The target is component IIA of a Carnobacterium PTS porter of the lactose-N,N'-diacetylchitobiose-beta-glucoside (Lac) family. IIA components relay a phosphoryl group during bacterial sugar uptake.

Target sequence: MRDERTLNLTEQALKIILHAGDGKLLTTEALKHLENGESMQAEKKLDQAQESLRIARGTQMDVIQMETNGQKVPHLHLFAHAQDILMTATSEWTMATHIAVLVNKEDT

Starting design, a 68-residue minibinder: DDDDDDDDEEEEEERRRALERVIEIAFEDVYDFLEANGEDEDDEDAEEILEAAEKVAMEAANEALNNQ

This is the structural model for those sequences.
Amino acid sequence: MRDERTLNLTEQALKIILHAGDGKLLTTEALKHLENGESMQAEKKLDQAQESLRIARGTQMDVIQMETNGQKVPHLHLFAHAQDILMTATSEWTMATHIAVLVNKEDT
Amino acid sequence: DDDDDDDDEEEEEERRRALERVIEIAFEDVYDFLEANGEDEDDEDAEEILEAAEKVAMEAANEALNNQ
């Protein structure tokens, strides 16, 4: 019988994957806007990506606060995988914000 | 100018389509993860992970339909 009393490690890991993936997609859309000179739309997409990543990070923190003893290895590996995806999504977002700044400097 | 409602409607539809793509990509990622981790679909752990993935995807889709 699955433990349903509080949080399910596997479900939380999958939520991280989903929200971090959304953040990656939004970040890519922002970069496309920057390529087209659409700075306002790019900023909106980066703000949306940041919110998705904040949700993923909050979900990660919930799992870190869980007692993970007794979890089966494949589920722990899934959580590690989810954290890798969140880390890459965060790095992509961070670089996109720097790119936006560099693009904006050419207006001066 | 006064056509912001039309832009919001179209952009909201694009976000729903993007969410569906993200869900699909997440399923493919999970499937690839299970294969690389040496699990097959008959394994109890693989079944639990796939069942949880379906649940999480359904919850995300419902939130997109019911919320702003």

The site is mostly helical. One stretch of the target presents T10, L14, L18 and L25 among the charged E11, K15 and D22, and another presents K72, P74, H75, H77, L78 and H81. The binder meets them with two helices and the connecting loop. All structures here are predicted, and each verdict on binding comes from scoring a modelled interface, not from a measurement.

## Mutant 1: V56W

V56W, in binder helix 2, is predicted to be very harmful. The valine rests against target E11, L14 and K15, whereas the tryptophan variant cannot be placed reliably on the target. An indole ring is probably too large for this space. The starting design remains the current lead.

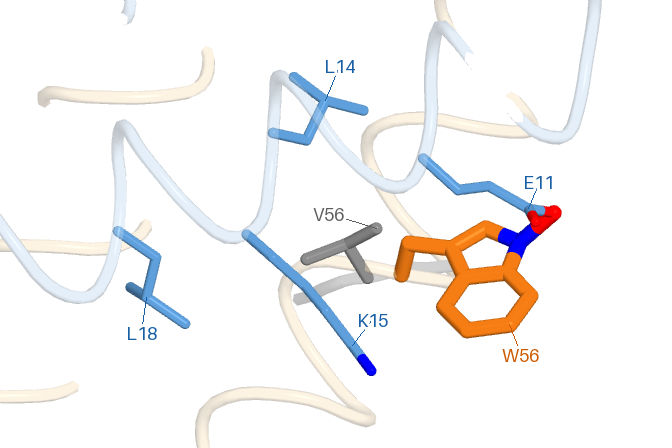
V56W beside target E11, L14, K15 and L18, with the old side chain gray, the new one orange and target residues blue. Here and below, any dashes link polar atoms that lie close in one sampled model; only those that persist from model to model count as bonds in the text.

## Mutant 2: A18Y+D29T+D45N

With A18Y+D29T+D45N, predicted affinity decreases, and the set is dropped. In helix 1, binder A18 only grazes target L25, while Y18 lies against D22, L25 and L26 and hydrogen bonds to D22. Binder I25 also gains contact with target L25.

However, binder T29 touches target I17 in place of the aspartate's hydrogen bond and packing with H81. In helix 2, binder N45 stays on target P74 and hydrogen bonds to H75, but the salt bridge to K72 is gone. These polar losses may outweigh the gains, though no mutation is isolated.

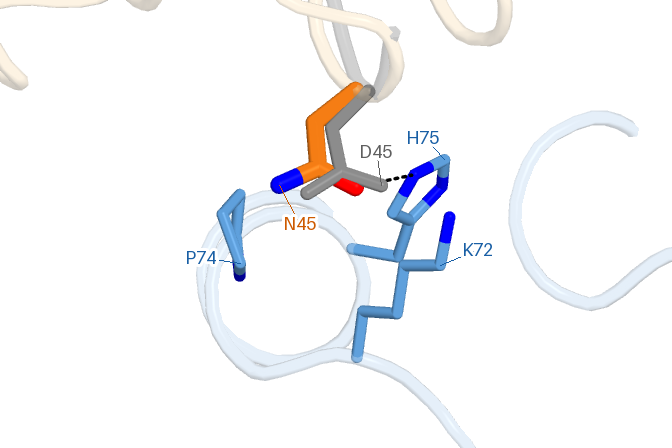
D45N with target K72, P74 and H75.

## Mutant 3: E39K+E48R+I49V

The calculation strongly disfavors E39K+E48R+I49V. In the current lead, binder loop residue E39 touches target P74, and binder E48 in helix 2 pairs with target K72 and hydrogen bonds to H75. Neither basic replacement holds a lasting contact. Binder V49 keeps target T10 but loses the isoleucine's reach to H75 and L78, and binder D45 lets go of target K72 and P74. Positive charge near a target lysine and a smaller hydrophobic side chain could both contribute.

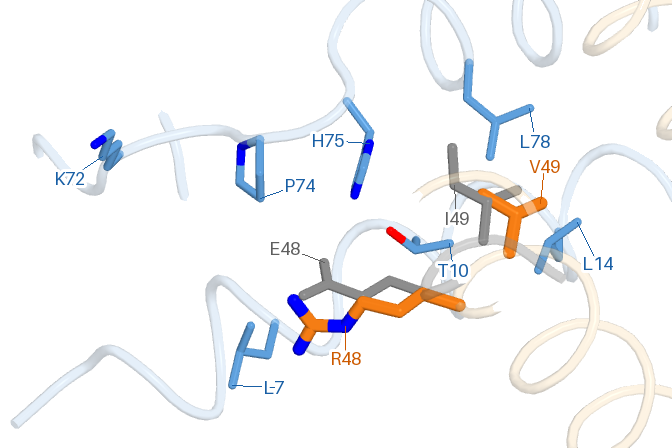
I49V and E48R with target T10, K72, P74, H75 and L78.

## Mutant 4: A53I

A53I, in helix 2, is computed to be unfavorable. Both side chains contact target L14, so the differences lie elsewhere: binder D29 gains target I17, but binder E39 leaves target P74 and binder I49 leaves target L78. The beta-branched isoleucine may shift how the helix sits.

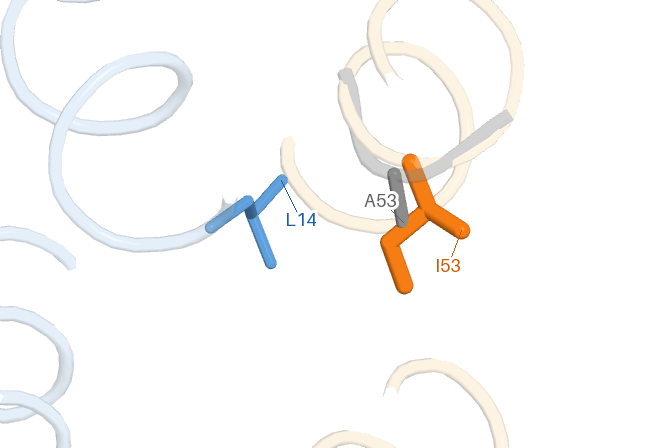
A53I next to target L14.

## Mutant 5: E44S+D45E+I49L

Predicted affinity is much lower for E44S+D45E+I49L, all in helix 2. Binder E44 has only marginal contact with target K72, but binder D45 forms a salt bridge with that lysine, and binder I49 fits among target T10, H75 and L78. The mutant yields no trustworthy bound arrangement, so its contacts cannot be read. Altered shape at positions 45 and 49 is a plausible cause, even with the chemistry conserved.

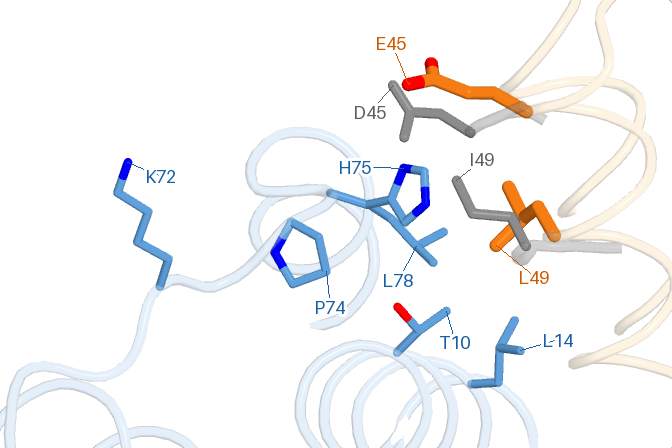
I49L and D45E with target T10, K72, P74, H75 and L78.

## Mutant 6: E51F

E51F is predicted to be harmless, but brings no gain and is not kept. The helix 2 glutamate forms a salt bridge with target R2, and the phenylalanine finds no consistent partner. That ion pair appears to contribute little, as is common for salt bridges exposed to water.

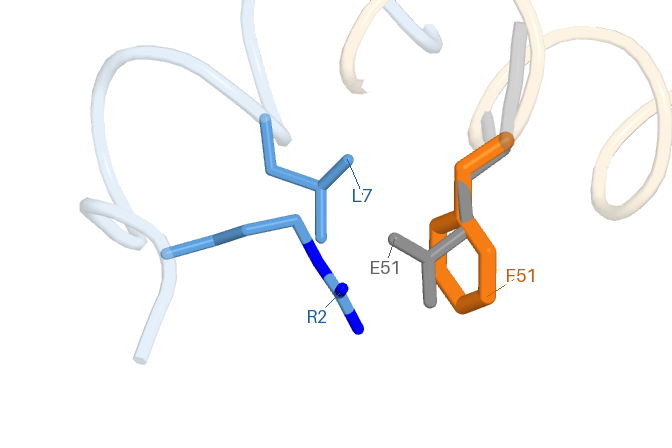
E51F near target R2 and L7.

## Mutant 7: D45E

On its own, D45E is disfavored by the calculation. The glutamate still touches target P74 but loses the salt bridge to K72. Since the charge is the same, the extra methylene probably puts the carboxylate out of position.

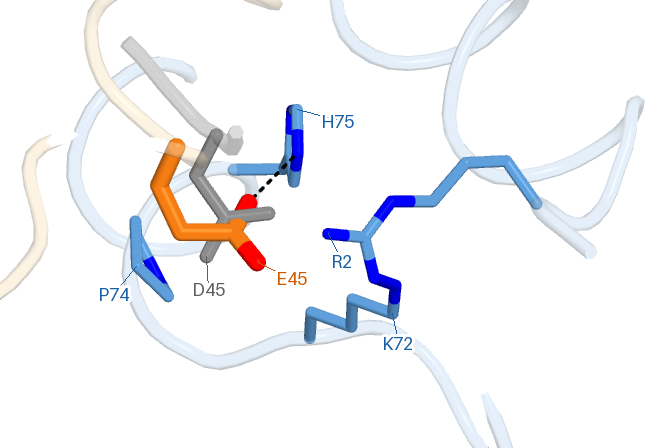
D45E with target R2, K72, P74 and H75.

## Mutant 8: R21L

R21L leaves predicted affinity about the same. At this helix 1 position, arginine and leucine both merely brush target L25, so the more hydrophobic side chain adds no real packing. The starting design is still the current lead.

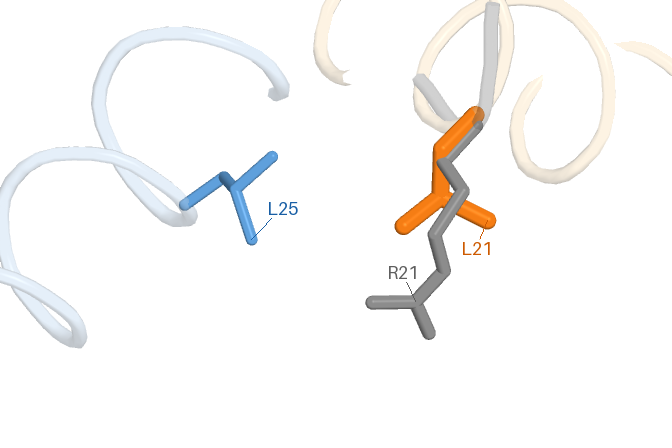
R21L beside target L25.

## Mutant 9: I23L+F33Y+E39D

I23L+F33Y+E39D is predicted to be harmful. In helix 1, binder L23 turns a glancing contact with target L18 into packing. Binder Y33 keeps the phenylalanine's place on target H77, L78 and H81 and adds a hydrogen bond to the L78 backbone. Binder A52 also gains target E11 and L14.

Against this, the shorter binder D39 loses target P74, and binder D45 loses both that proline and its salt bridge to target K72. Loosening this patch may cost more than the new contacts return, but the three mutations cannot be separated.

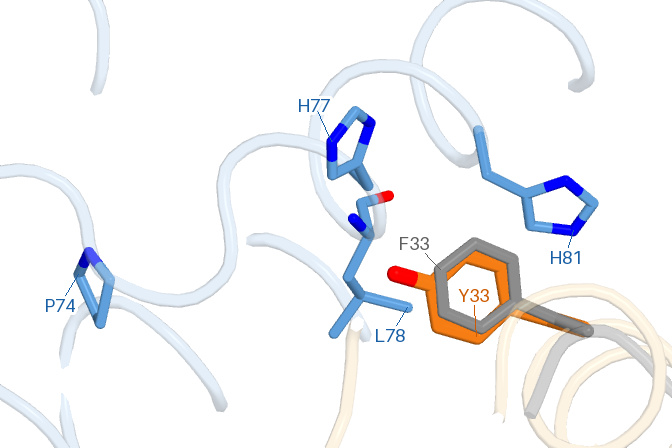
F33Y with target P74, H77, L78 and H81.

## Mutant 10: A18R

Predicted affinity increases with A18R, and this mutant becomes the current lead. Where alanine hardly reaches target L25, arginine lies along L25 and L26 and forms a salt bridge with target D22. It seems to suit this mixed surface, with its aliphatic stem covering the leucines and its charged tip meeting the acid. Tyrosine reaches the same residues in mutant 2, where the accompanying mutations obscure its effect.

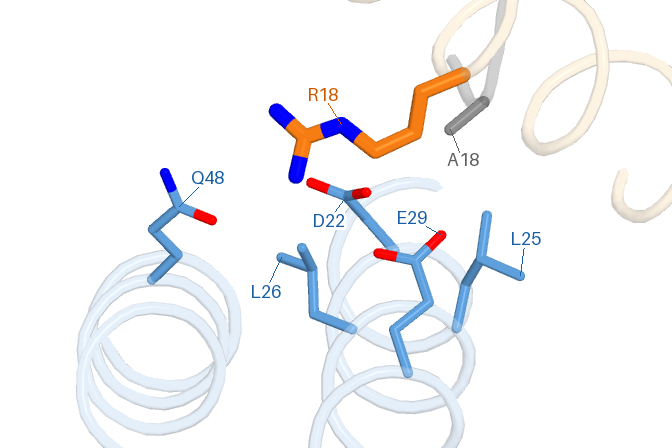
A18R with target D22, L25, L26, E29 and Q48.

## Mutant 11: I49T

Added to the A18R design, I49T is computed to be unfavorable and is discarded. Threonine keeps target T10 and hydrogen bonds to R2, but gives up H75 and L78. Binder D45 also turns to target R2, abandoning K72, P74 and H75, while binder V30 gains target L14. The larger, nonpolar isoleucine probably helps hold helix 2 against the patch around target H75.

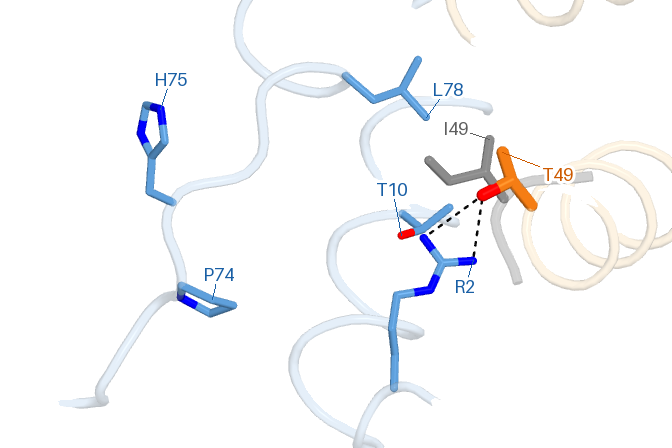
I49T with target R2, T10, P74, H75 and L78.

## Mutant 12: E39L+A52I+A53L

E39L+A52I+A53L is predicted to be helpful, and all three mutations join A18R in the current lead. Binder A52 contacts only target T10, whereas I52 spreads across L7, T10, E11 and L14. Binder L39 retains target P74, and binder L53 retains target L14. Elsewhere, binder V22 gains target G21, and binder E48 loses its salt bridge to target K72 and its hydrogen bond to H75.

Greater burial of nonpolar surface is a likely explanation. Position 52 shows the clearest gain in contacts, but is never tested alone. Leucine may fit position 53 better than isoleucine does in mutant 4, or its companions may offset a cost.

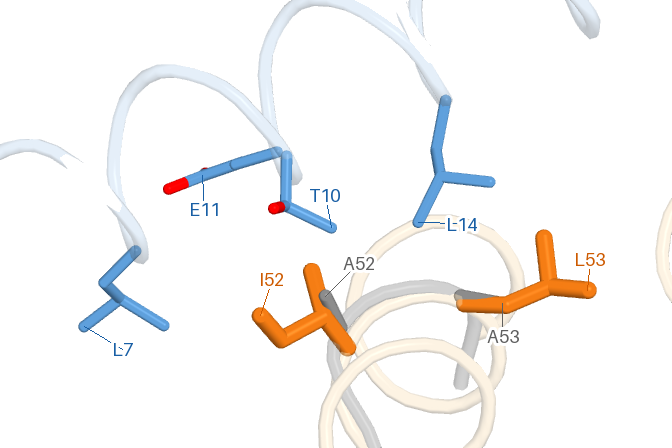
A52I and A53L with target L7, T10, E11 and L14.

## Mutant 13: R18I+V30Y+F33N

For R18I+V30Y+F33N, all in helix 1, predicted affinity decreases sharply. No dependable complex emerges, so only the old contacts offer clues. Isoleucine cannot replace the salt bridge from binder R18 to target D22, and asparagine lacks the ring that binder F33 lays on target H77, L78 and H81. Binder V30 just skims target L14 and I17, where tyrosine might crowd the interface. Any of these could contribute, and none is kept.

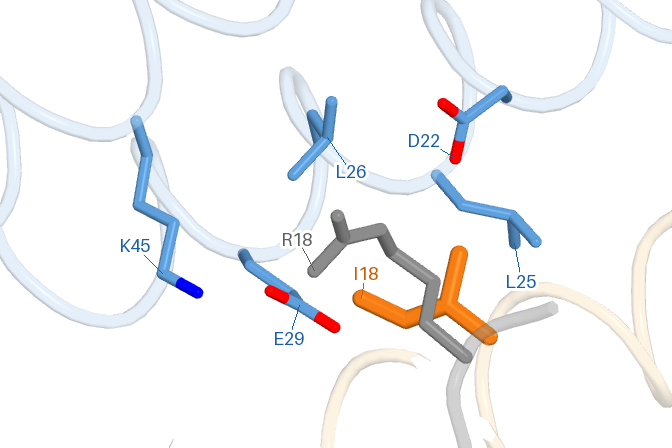
R18I with target D22, L25, L26, E29 and K45.

## Mutant 14: N67S

N67S is computed to be neutral, so the current lead stands. The position is in a loop at the binder's C-terminal end, where neither side chain makes a stable contact with the target.

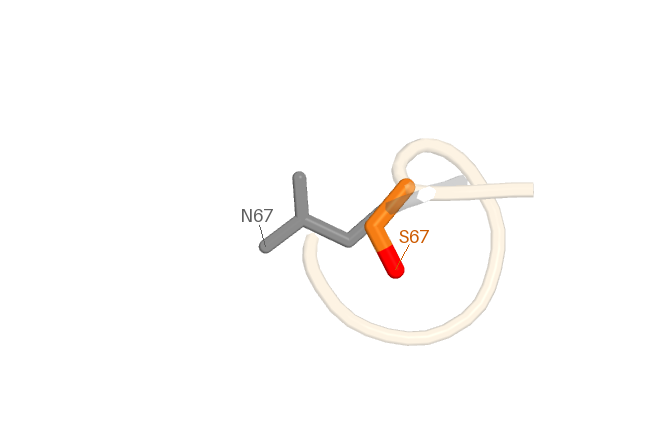
N67S, with no target residue near enough to be drawn.

## Mutant 15: D3S+E35R+N37Q

The calculation neither favors nor disfavors D3S+E35R+N37Q, and the set is not carried forward. Binder positions 3, in the N-terminal loop, and 35, in helix 1, have no regular target partner before or after. Binder Q37 preserves the asparagine's hydrogen bond to target H77 and adds packing against it, without evident benefit.

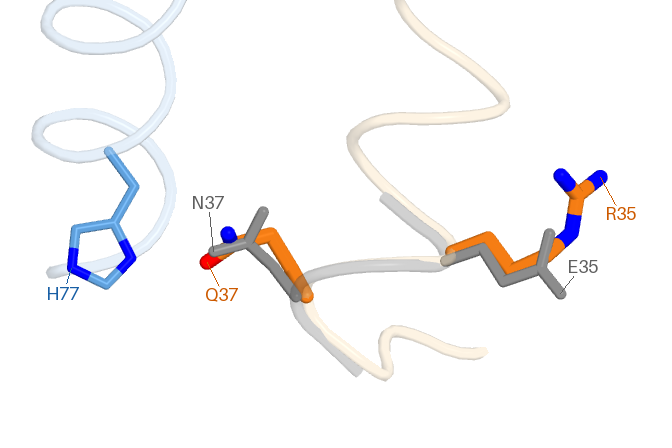
N37Q and E35R with target H77.

## Mutant 16: D2N+N37Q+E41D

Predicted affinity is essentially unchanged by D2N+N37Q+E41D, and the current lead stays. Binder loop positions 2 and 41 do not engage the target steadily in either form. Binder Q37 again keeps the hydrogen bond to target H77 while leaning on it, which suggests that either amide serves here.

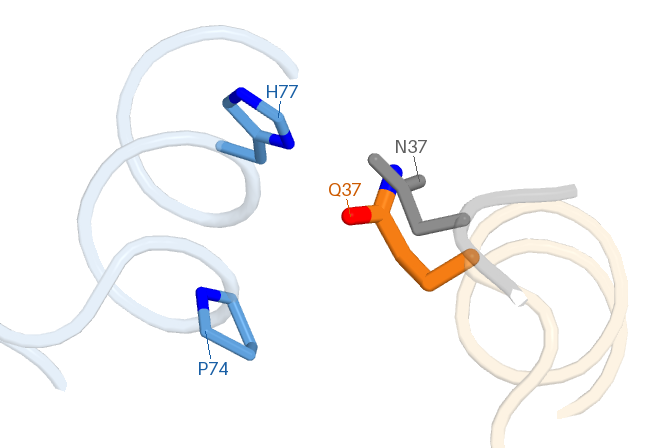
N37Q with target P74 and H77.

## The final design

The best design overall is mutant 12, which carries A18R+E39L+A52I+A53L relative to the start. Its predicted affinity is much higher than that of the starting design, and its interface is modelled with confidence.

Final sequence: DDDDDDDDEEEEEERRRRLERVIEIAFEDVYDFLEANGLDEDDEDAEEILEILEKVAMEAANEALNNQ

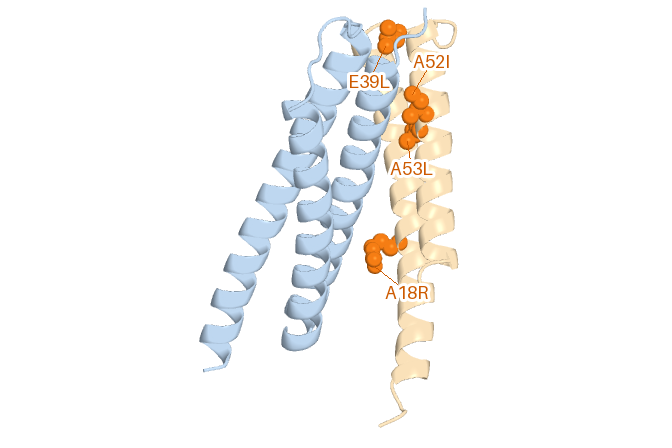
The whole final complex, with the target pale blue, the binder pale orange and side chains that differ from the start as orange spheres.

## What this target wants

On binder helix 1, the predictions favor arginine at 18, pairing with target D22 and covering L25 and L26. This is the only gain traced to a single mutation. The favored design also keeps binder V22 against target L18 and L25, binder D29 hydrogen bonded to target H81, an aromatic ring at 33 on target H77, L78 and H81, and an amide at 37 for target H77.

On helix 2 and the preceding loop, the predictions favor aliphatic side chains of suitable size. Isoleucine at 49 reaches target T10, H75 and L78, and a compact valine suits 56. Binder L39, I52 and L53 are favored as a set, with the first on target P74 and the others around target L14. Position 45 does best with aspartate, which forms the salt bridge to target K72.

The calculations argue against tryptophan at 56, threonine at 49, glutamate at 45 and isoleucine alone at 53. They also disfavor the combinations that pull binder D45 off target K72, even when new contacts appear elsewhere. The substitutions tried at binder positions 2, 3, 21, 35, 41, 51 and 67 make little predicted difference.